# Mutating a minibinder against a Methylococcales polysaccharide deacetylase

A glutamine on a helix of the target, a polysaccharide deacetylase from Methylococcales, lies between the two helices of a 70-residue minibinder. Nearby, the target offers a phenylalanine ring, charged side chains and exposed backbone. All structures and binding effects described here are computed, with nothing measured.

Target sequence, possibly a single domain: MANWLDAVREVLDNAVKPVRLFFRDDDAGWSNDRLYPLLDEFARSGMPIDLAVIPEALDQMLIDGLLFRHRQVQHLIGLHQHGYNHSNHESVGRKCEFGISRTKNQQKDDIAEGQKLLREAFGKALDPIFTPPWNRCTQDTVGCLEDLDFRLLSRDVTAAGLESSTLKQMPVHIDWSRIIKTSPDPLHELEQAIASNLGNNDLTGIMLHHADMDKENLKPLAELLTLFAGHSNVHGLLLRDTLG

Starting binder: SAIEGLSSSERRRFRARRLRVFEPAAVGFIEVLSELLEALREDPGDEKTRRKIIFFTEFHIHLSKILLTD

Structure prediction before any mutation:
Amino acid sequence: MANWLDAVREVLDNAVKPVRLFFRDDDAGWSNDRLYPLLDEFARSGMPIDLAVIPEALDQMLIDGLLFRHRQVQHLIGLHQHGYNHSNHESVGRKCEFGISRTKNQQKDDIAEGQKLLREAFGKALDPIFTPPWNRCTQDTVGCLEDLDFRLLSRDVTAAGLESSTLKQMPVHIDWSRIIKTSPDPLHELEQAIASNLGNNDLTGIMLHHADMDKENLKPLAELLTLFAGHSNVHGLLLRDTLG
Amino acid sequence: SAIEGLSSSERRRFRARRLRVFEPAAVGFIEVLSELLEALREDPGDEKTRRKIIFFTEFHIHLSKILLTD
């Protein structure tokens, strides 16, 4: 048993109802050489994962690779839109592809073009879900998503509230890559963050970035996935499972 | 994999979960391969389809190795 996960195991052991969680990996289309080893760890454990795919970064090799995996085990892989080209349009402040520097119409043109590219590539495998690059967008962006028949917006829990009558909002709670990069004790901080969120949330989201995960950084994730896959109280979800 | 740190029942659940991935994956492989082979019969000179068959077969072998070994 990997001992860095003791607090997580304690929360799972003591759960009185299923512990619900989802994984979201951002930036599929970039660093695809690191995408497939991540997907292999999820396949090995039988745990589901949602991929936020950058439309402009699609190429035929990525399309074929993701469709083949989806065709084989479609209940374990979600595919959804990650912006358009992951460009920052803000000259100052927090990076954002869909921020205040561009009009609603400029945003909608990009989102619609990205949606078209992903529909052509993935067809019915594409979920009506949107993750904005840098987990930030504006109320204009929400209007674009509503106009384009998206059903779910996934940001992170630090993003300011946005209003919608039709979009579900399912944020990620844990930024794995940020903790690994910035913490003086990354595994302890991950353990505490995971245990706290699983104990306090109806649904917990864990955000990954495959581009930041080499072979060594995949080891703790593999250990966590092994614990989750073997535990009777864990219920891993795809985001589309929340659209009921 | 950290499978040695699991209890007997956790190991059994983990391995059962992998088998539930392998069986549909094998069916999916056969279905896609059949589609690609039919396309190749209709156009035997289609090098793109030949490359897809090779890529998909190699990927299925890789996935099977992951799912059938600890």

Each step mutates the baseline, meaning the best binder so far.

## Step 1: L6V

Binder Leu6, in the opening loop, rests against target Thr226. What happens with the shorter valine?

Result: Predicted affinity decreases, so leucine stays. Val6 only grazes Thr226, and the binder loses contact with target Ser45 and a backbone hydrogen bond to target Gln72. Valine probably lacks the necessary reach.

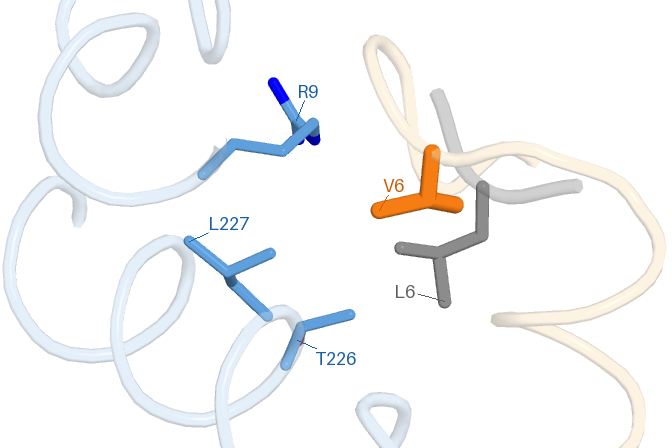
L6V near target Arg9, Thr226 and Leu227, with the old side chain gray, the new one orange and target residues blue. Throughout, dashed lines are the polar contacts of just the one model drawn; the text goes by what most predictions agree on, which may be fewer bonds.

## Step 2: R17G

Arg17, on the binder's first helix, lies against target Ser45, Gly46 and Ala229 and hydrogen-bonds to the Ala229 backbone. How does glycine compare?

Result: The variant is expected to be a far weaker binder and is dropped. It cannot be placed reliably on the target. Glycine removes the side chain and tends to loosen helices, and either effect could be responsible.

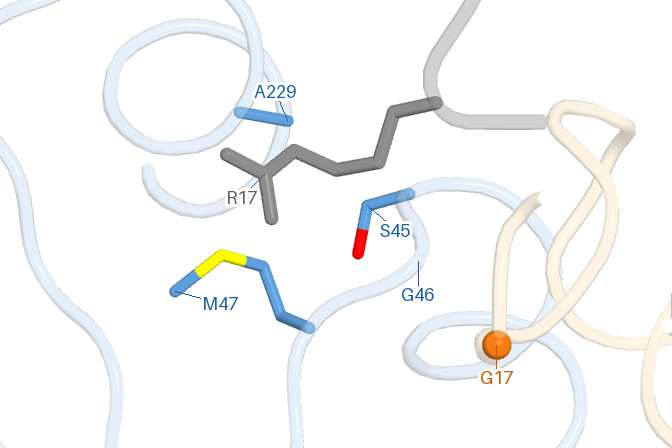
R17G, laid onto the earlier design's pose, near target Ser45, Gly46, Met47 and Ala229.

## Step 3: A2P and K48E

Binder Ala2, in the opening loop, brushes target Thr226, while Lys48, on the second helix, has no lasting contact. What do proline and glutamate do together?

Result: The modelled interaction gets stronger, and both mutations enter the baseline. Pro2 settles against Thr226, and binder Phe59 gains contact with target Gln72. Glu48 sits near the like-charged target Asp64. The added packing may outweigh that repulsion, but neither mutation is tested alone.

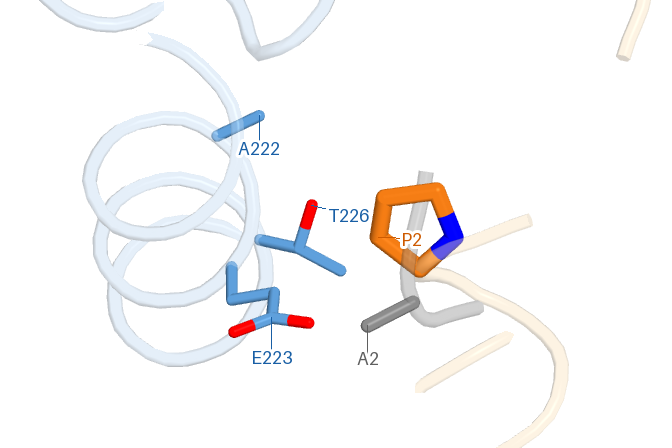
A2P near target Ala222, Glu223 and Thr226.

## Step 4: E10L

Glu10, on the binder's first helix, forms a salt bridge with target Arg9 and touches target Gly230. What follows from substituting leucine?

Result: Predicted affinity decreases sharply, and glutamate is kept. No dependable binding position emerges. Leucine cannot pair with arginine's charge, which suggests that the salt bridge helps anchor this helix.

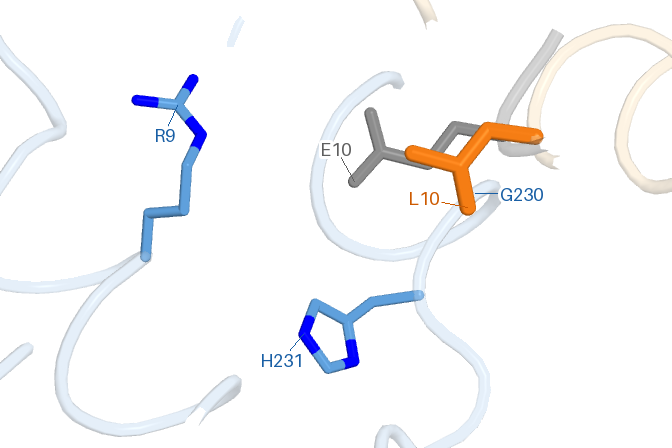
E10L near target Arg9, Gly230 and His231.

## Step 5: E31L

Binder Glu31, farther along the first helix, has only marginal contact with target Arg71. How does leucine fare here?

Result: This design is predicted to bind much more weakly and is set aside. Leu31 makes no consistent target contact. Losing so faint a contact does not explain the drop, though longer-range attraction to Arg71 might matter.

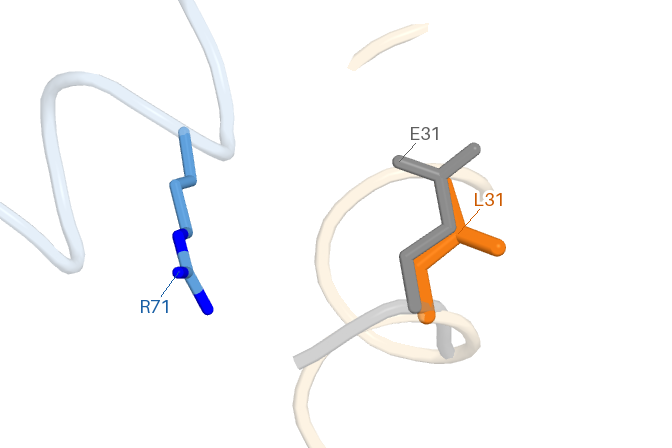
E31L near target Arg71.

## Step 6: K52N and F56Y

On the binder's second helix, Lys52 skims target Asp64 and Phe68, and Phe56 packs against Phe68. What is the joint effect of asparagine and tyrosine?

Result: The modelled interaction gets weaker, so neither is retained. Asn52 grazes only Phe68, while Tyr56 meets both Phe68 and target Gln72. Binder Pro2 gains target Glu223, but binder Phe55 leaves target Gly65. The loss cannot be assigned to either mutation alone.

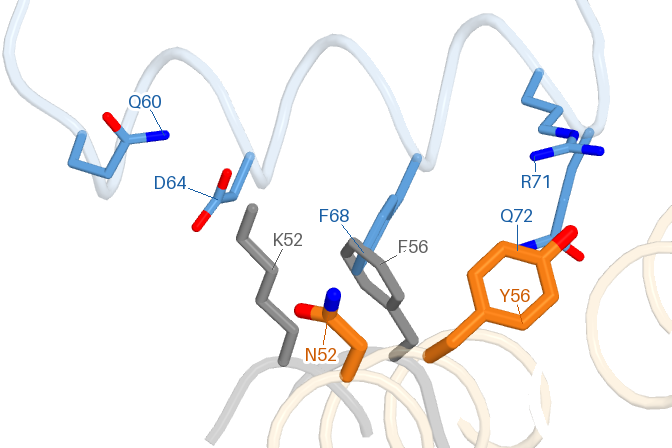
K52N and F56Y near target Gln60, Asp64, Phe68, Arg71 and Gln72.

## Step 7: K52H

Binder Lys52 still lightly touches target Asp64 and Phe68. What if it alone changes, to histidine?

Result: The variant is expected to be a weaker binder, and lysine remains, even though His52 packs against Asp64 and hydrogen-bonds to it. Histidine and asparagine are both shorter than lysine and largely or wholly neutral, so reach or positive charge may be what counts.

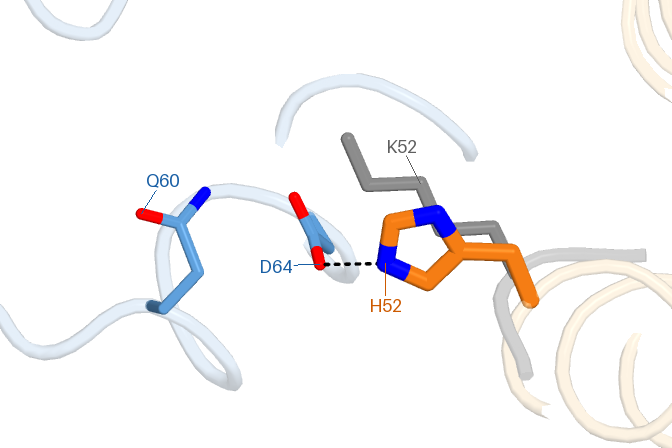
K52H near target Gln60 and Asp64.

## Step 8: H62Y

His62, on the binder's second helix, leans on target Asp40 and hydrogen-bonds to it. How does tyrosine perform in its place?

Result: Predicted affinity decreases, leaving the baseline unchanged. Tyr62 makes the same kinds of contact with Asp40, but binder Phe55 loses target Gly65. The bulkier ring may shift the helix, although the contacts give no clear explanation.

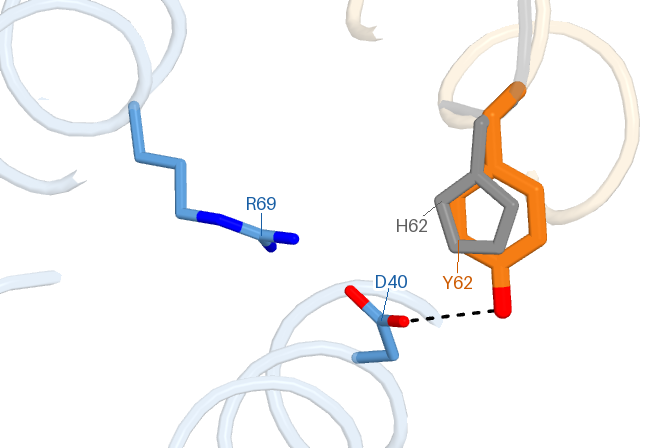
H62Y near target Asp40 and Arg69.

## Step 9: F59Y

Phe59, also on the binder's second helix, lies against target Arg69 and Gln72. What does adding a hydroxyl do?

Result: The design is predicted to bind more tightly and becomes the baseline. Tyr59 keeps both partners, while binder Phe55 loses target Phe68. No new hydrogen bond appears to explain the gain; a large ring with a polar tip may simply suit these polar neighbors.

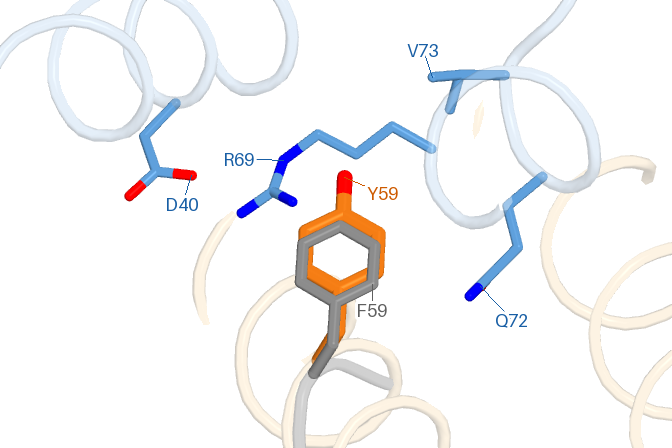
F59Y near target Asp40, Arg69, Gln72 and Val73.

## Step 10: Y59H

Binder Tyr59 now rests on target Arg69 and Gln72. What happens with histidine's smaller ring?

Result: The modelled interaction gets weaker, so tyrosine stays. His59 trades both partners for target Phe68, and binder His62 stops packing on target Asp40. Binder Ala25 gains a backbone hydrogen bond to Gln72 and Phe55 reaches target Met61, evidently without compensating. Ring size seems to matter alongside polarity.

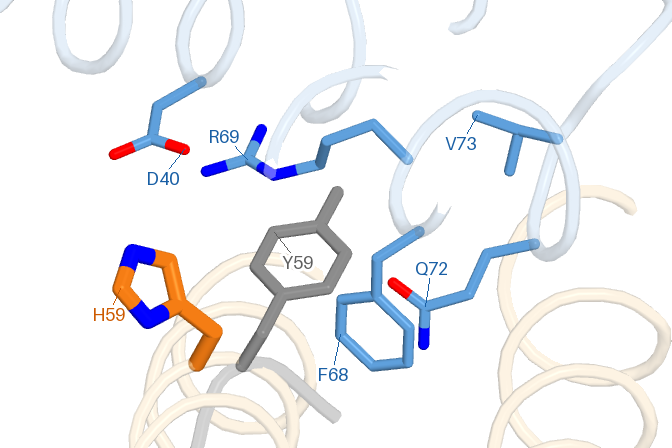
Y59H near target Asp40, Phe68, Arg69, Gln72 and Val73.

## Step 11: R18Q

Arg18, on the binder's first helix, presses against target Arg44. How does glutamine compare?

Result: Predicted affinity increases, and Gln18 joins the baseline. It hydrogen-bonds to the Arg44 backbone, while binder Phe55 gains contact with target Asp64 and Phe68. The neutral amide probably helps both by forming this bond and by removing a positive charge beside another.

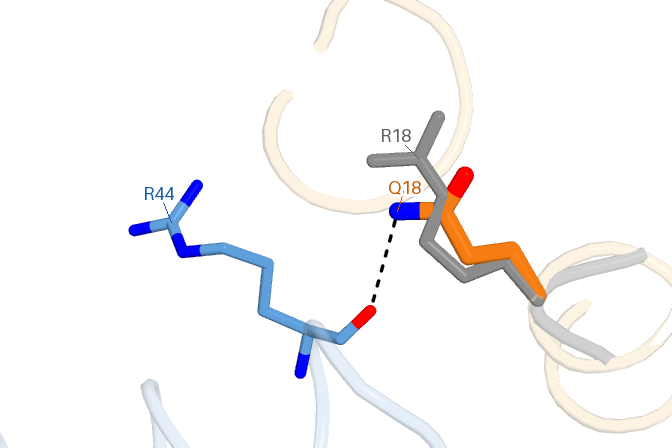
R18Q near target Arg44.

## Step 12: L6F

In the current baseline, binder Leu6 touches target Met1 and Thr226. What does the larger phenylalanine do?

Result: The variant is predicted to bind more weakly and is discarded. Phe6 additionally reaches target Gly230, but binder Glu10 loses that residue and binder Phe55 loses target Asp64. The ring may crowd Glu10. Since valine also falls behind, leucine's intermediate size appears to fit best.

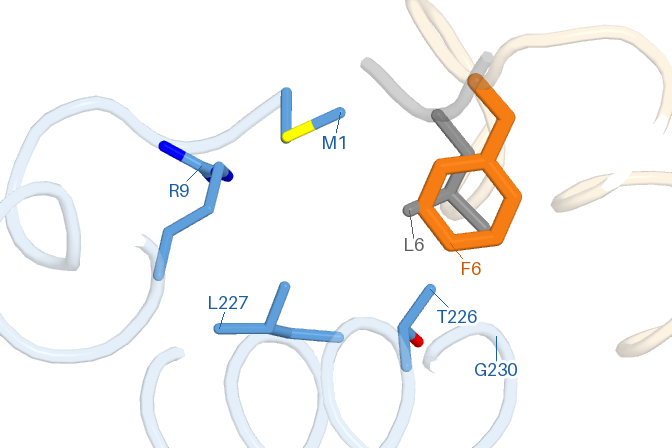
L6F near target Met1, Arg9, Thr226, Leu227 and Gly230.

## Step 13: L63M

Leu63, on the binder's second helix, packs against target Gln72. How does unbranched methionine fare?

Result: Predicted affinity decreases, and leucine is retained. Met63 scarcely reaches Gln72. Target Phe68 loses binder Lys52 and Phe55 while gaining Tyr59, and binder Ala25 gains a backbone hydrogen bond to Gln72. Leucine's branched shape likely seats the helix better.

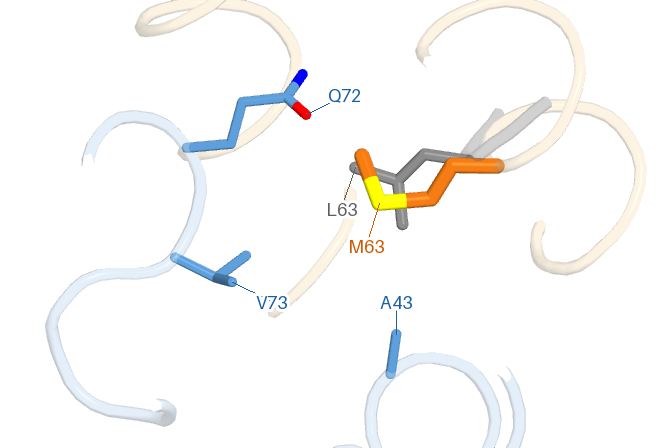
L63M near target Ala43, Gln72 and Val73.

## Step 14: P24K

Pro24, within the binder's first helix, just brushes target Gln72 and His75. What changes with lysine?

Result: This design is expected to be a stronger binder and becomes the baseline. Lys24 lies against His75. Its long side chain probably helps, and replacing proline may also steady the helix by restoring a backbone hydrogen-bond donor.

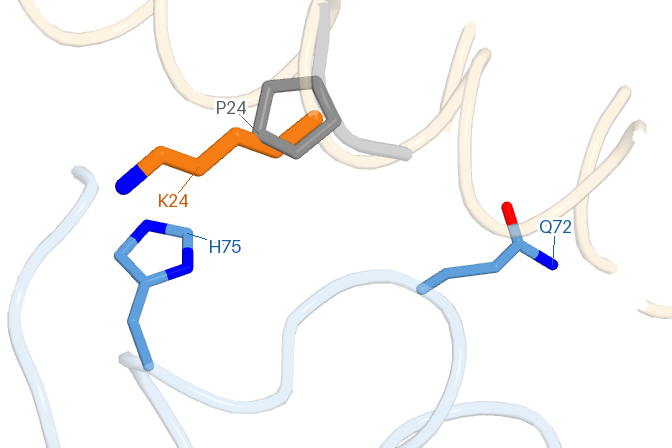
P24K near target Gln72 and His75.

## Step 15: F55M

Phe55, on the binder's second helix, packs against target Phe68. What is the effect of methionine?

Result: Predicted affinity is essentially unchanged, and the baseline keeps phenylalanine. Met55 also contacts Phe68, suggesting that nonpolar bulk serves here with or without a ring.

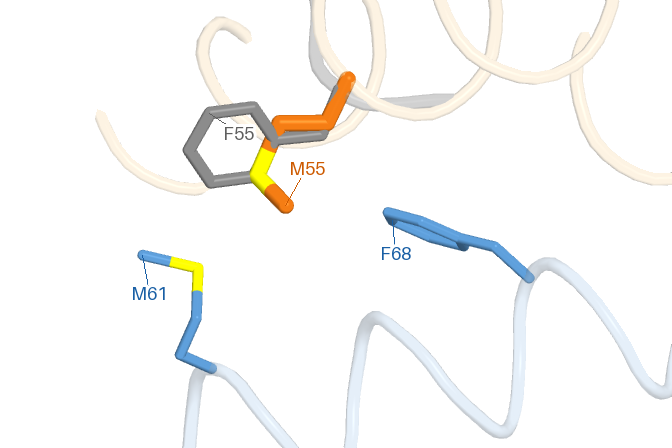
F55M near target Met61 and Phe68.

## The final design

The best design carries A2P, K48E, F59Y, R18Q and P24K. It is predicted to bind far more tightly than the starting binder, with a confidently modelled interface.

Final binder: SPIEGLSSSERRRFRARQLRVFEKAAVGFIEVLSELLEALREDPGDEETRRKIIFFTEYHIHLSKILLTD

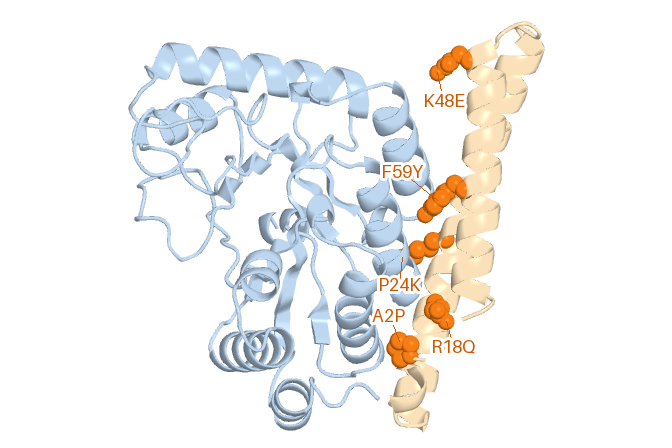
The final complex, with the target pale blue, the binder pale orange and side chains that differ from the start as orange spheres.

## What this target wants from a binder

On the binder's first helix, the predictions favor Glu10 opposite target Arg9, Arg17 reaching the backbone of target Gly46 and Ala229, and Glu31 near target Arg71. Leucine at 10 or 31 and glycine at 17 bring the largest predicted losses. Neutral Gln18 is preferred to arginine beside target Arg44, and Lys24 to proline beside target His75. In the opening loop, medium-sized Leu6 suits target Thr226 better than valine or phenylalanine.

On the second helix, they favor a large, polar-tipped ring at 59 against target Arg69 and Gln72, branched Leu63 against Gln72, and compact His62 at target Asp40. Beside target Phe68, they favor lysine at 52 and accept either phenylalanine or methionine at 55. They argue against histidine at 52 or 59, tyrosine at 62 and methionine at 63.

Pro2 and Glu48 are supported only as a pair. Binder Arg13, Phe14, Glu35, His60 and Ile66 also line the interface, but their preferences remain untested.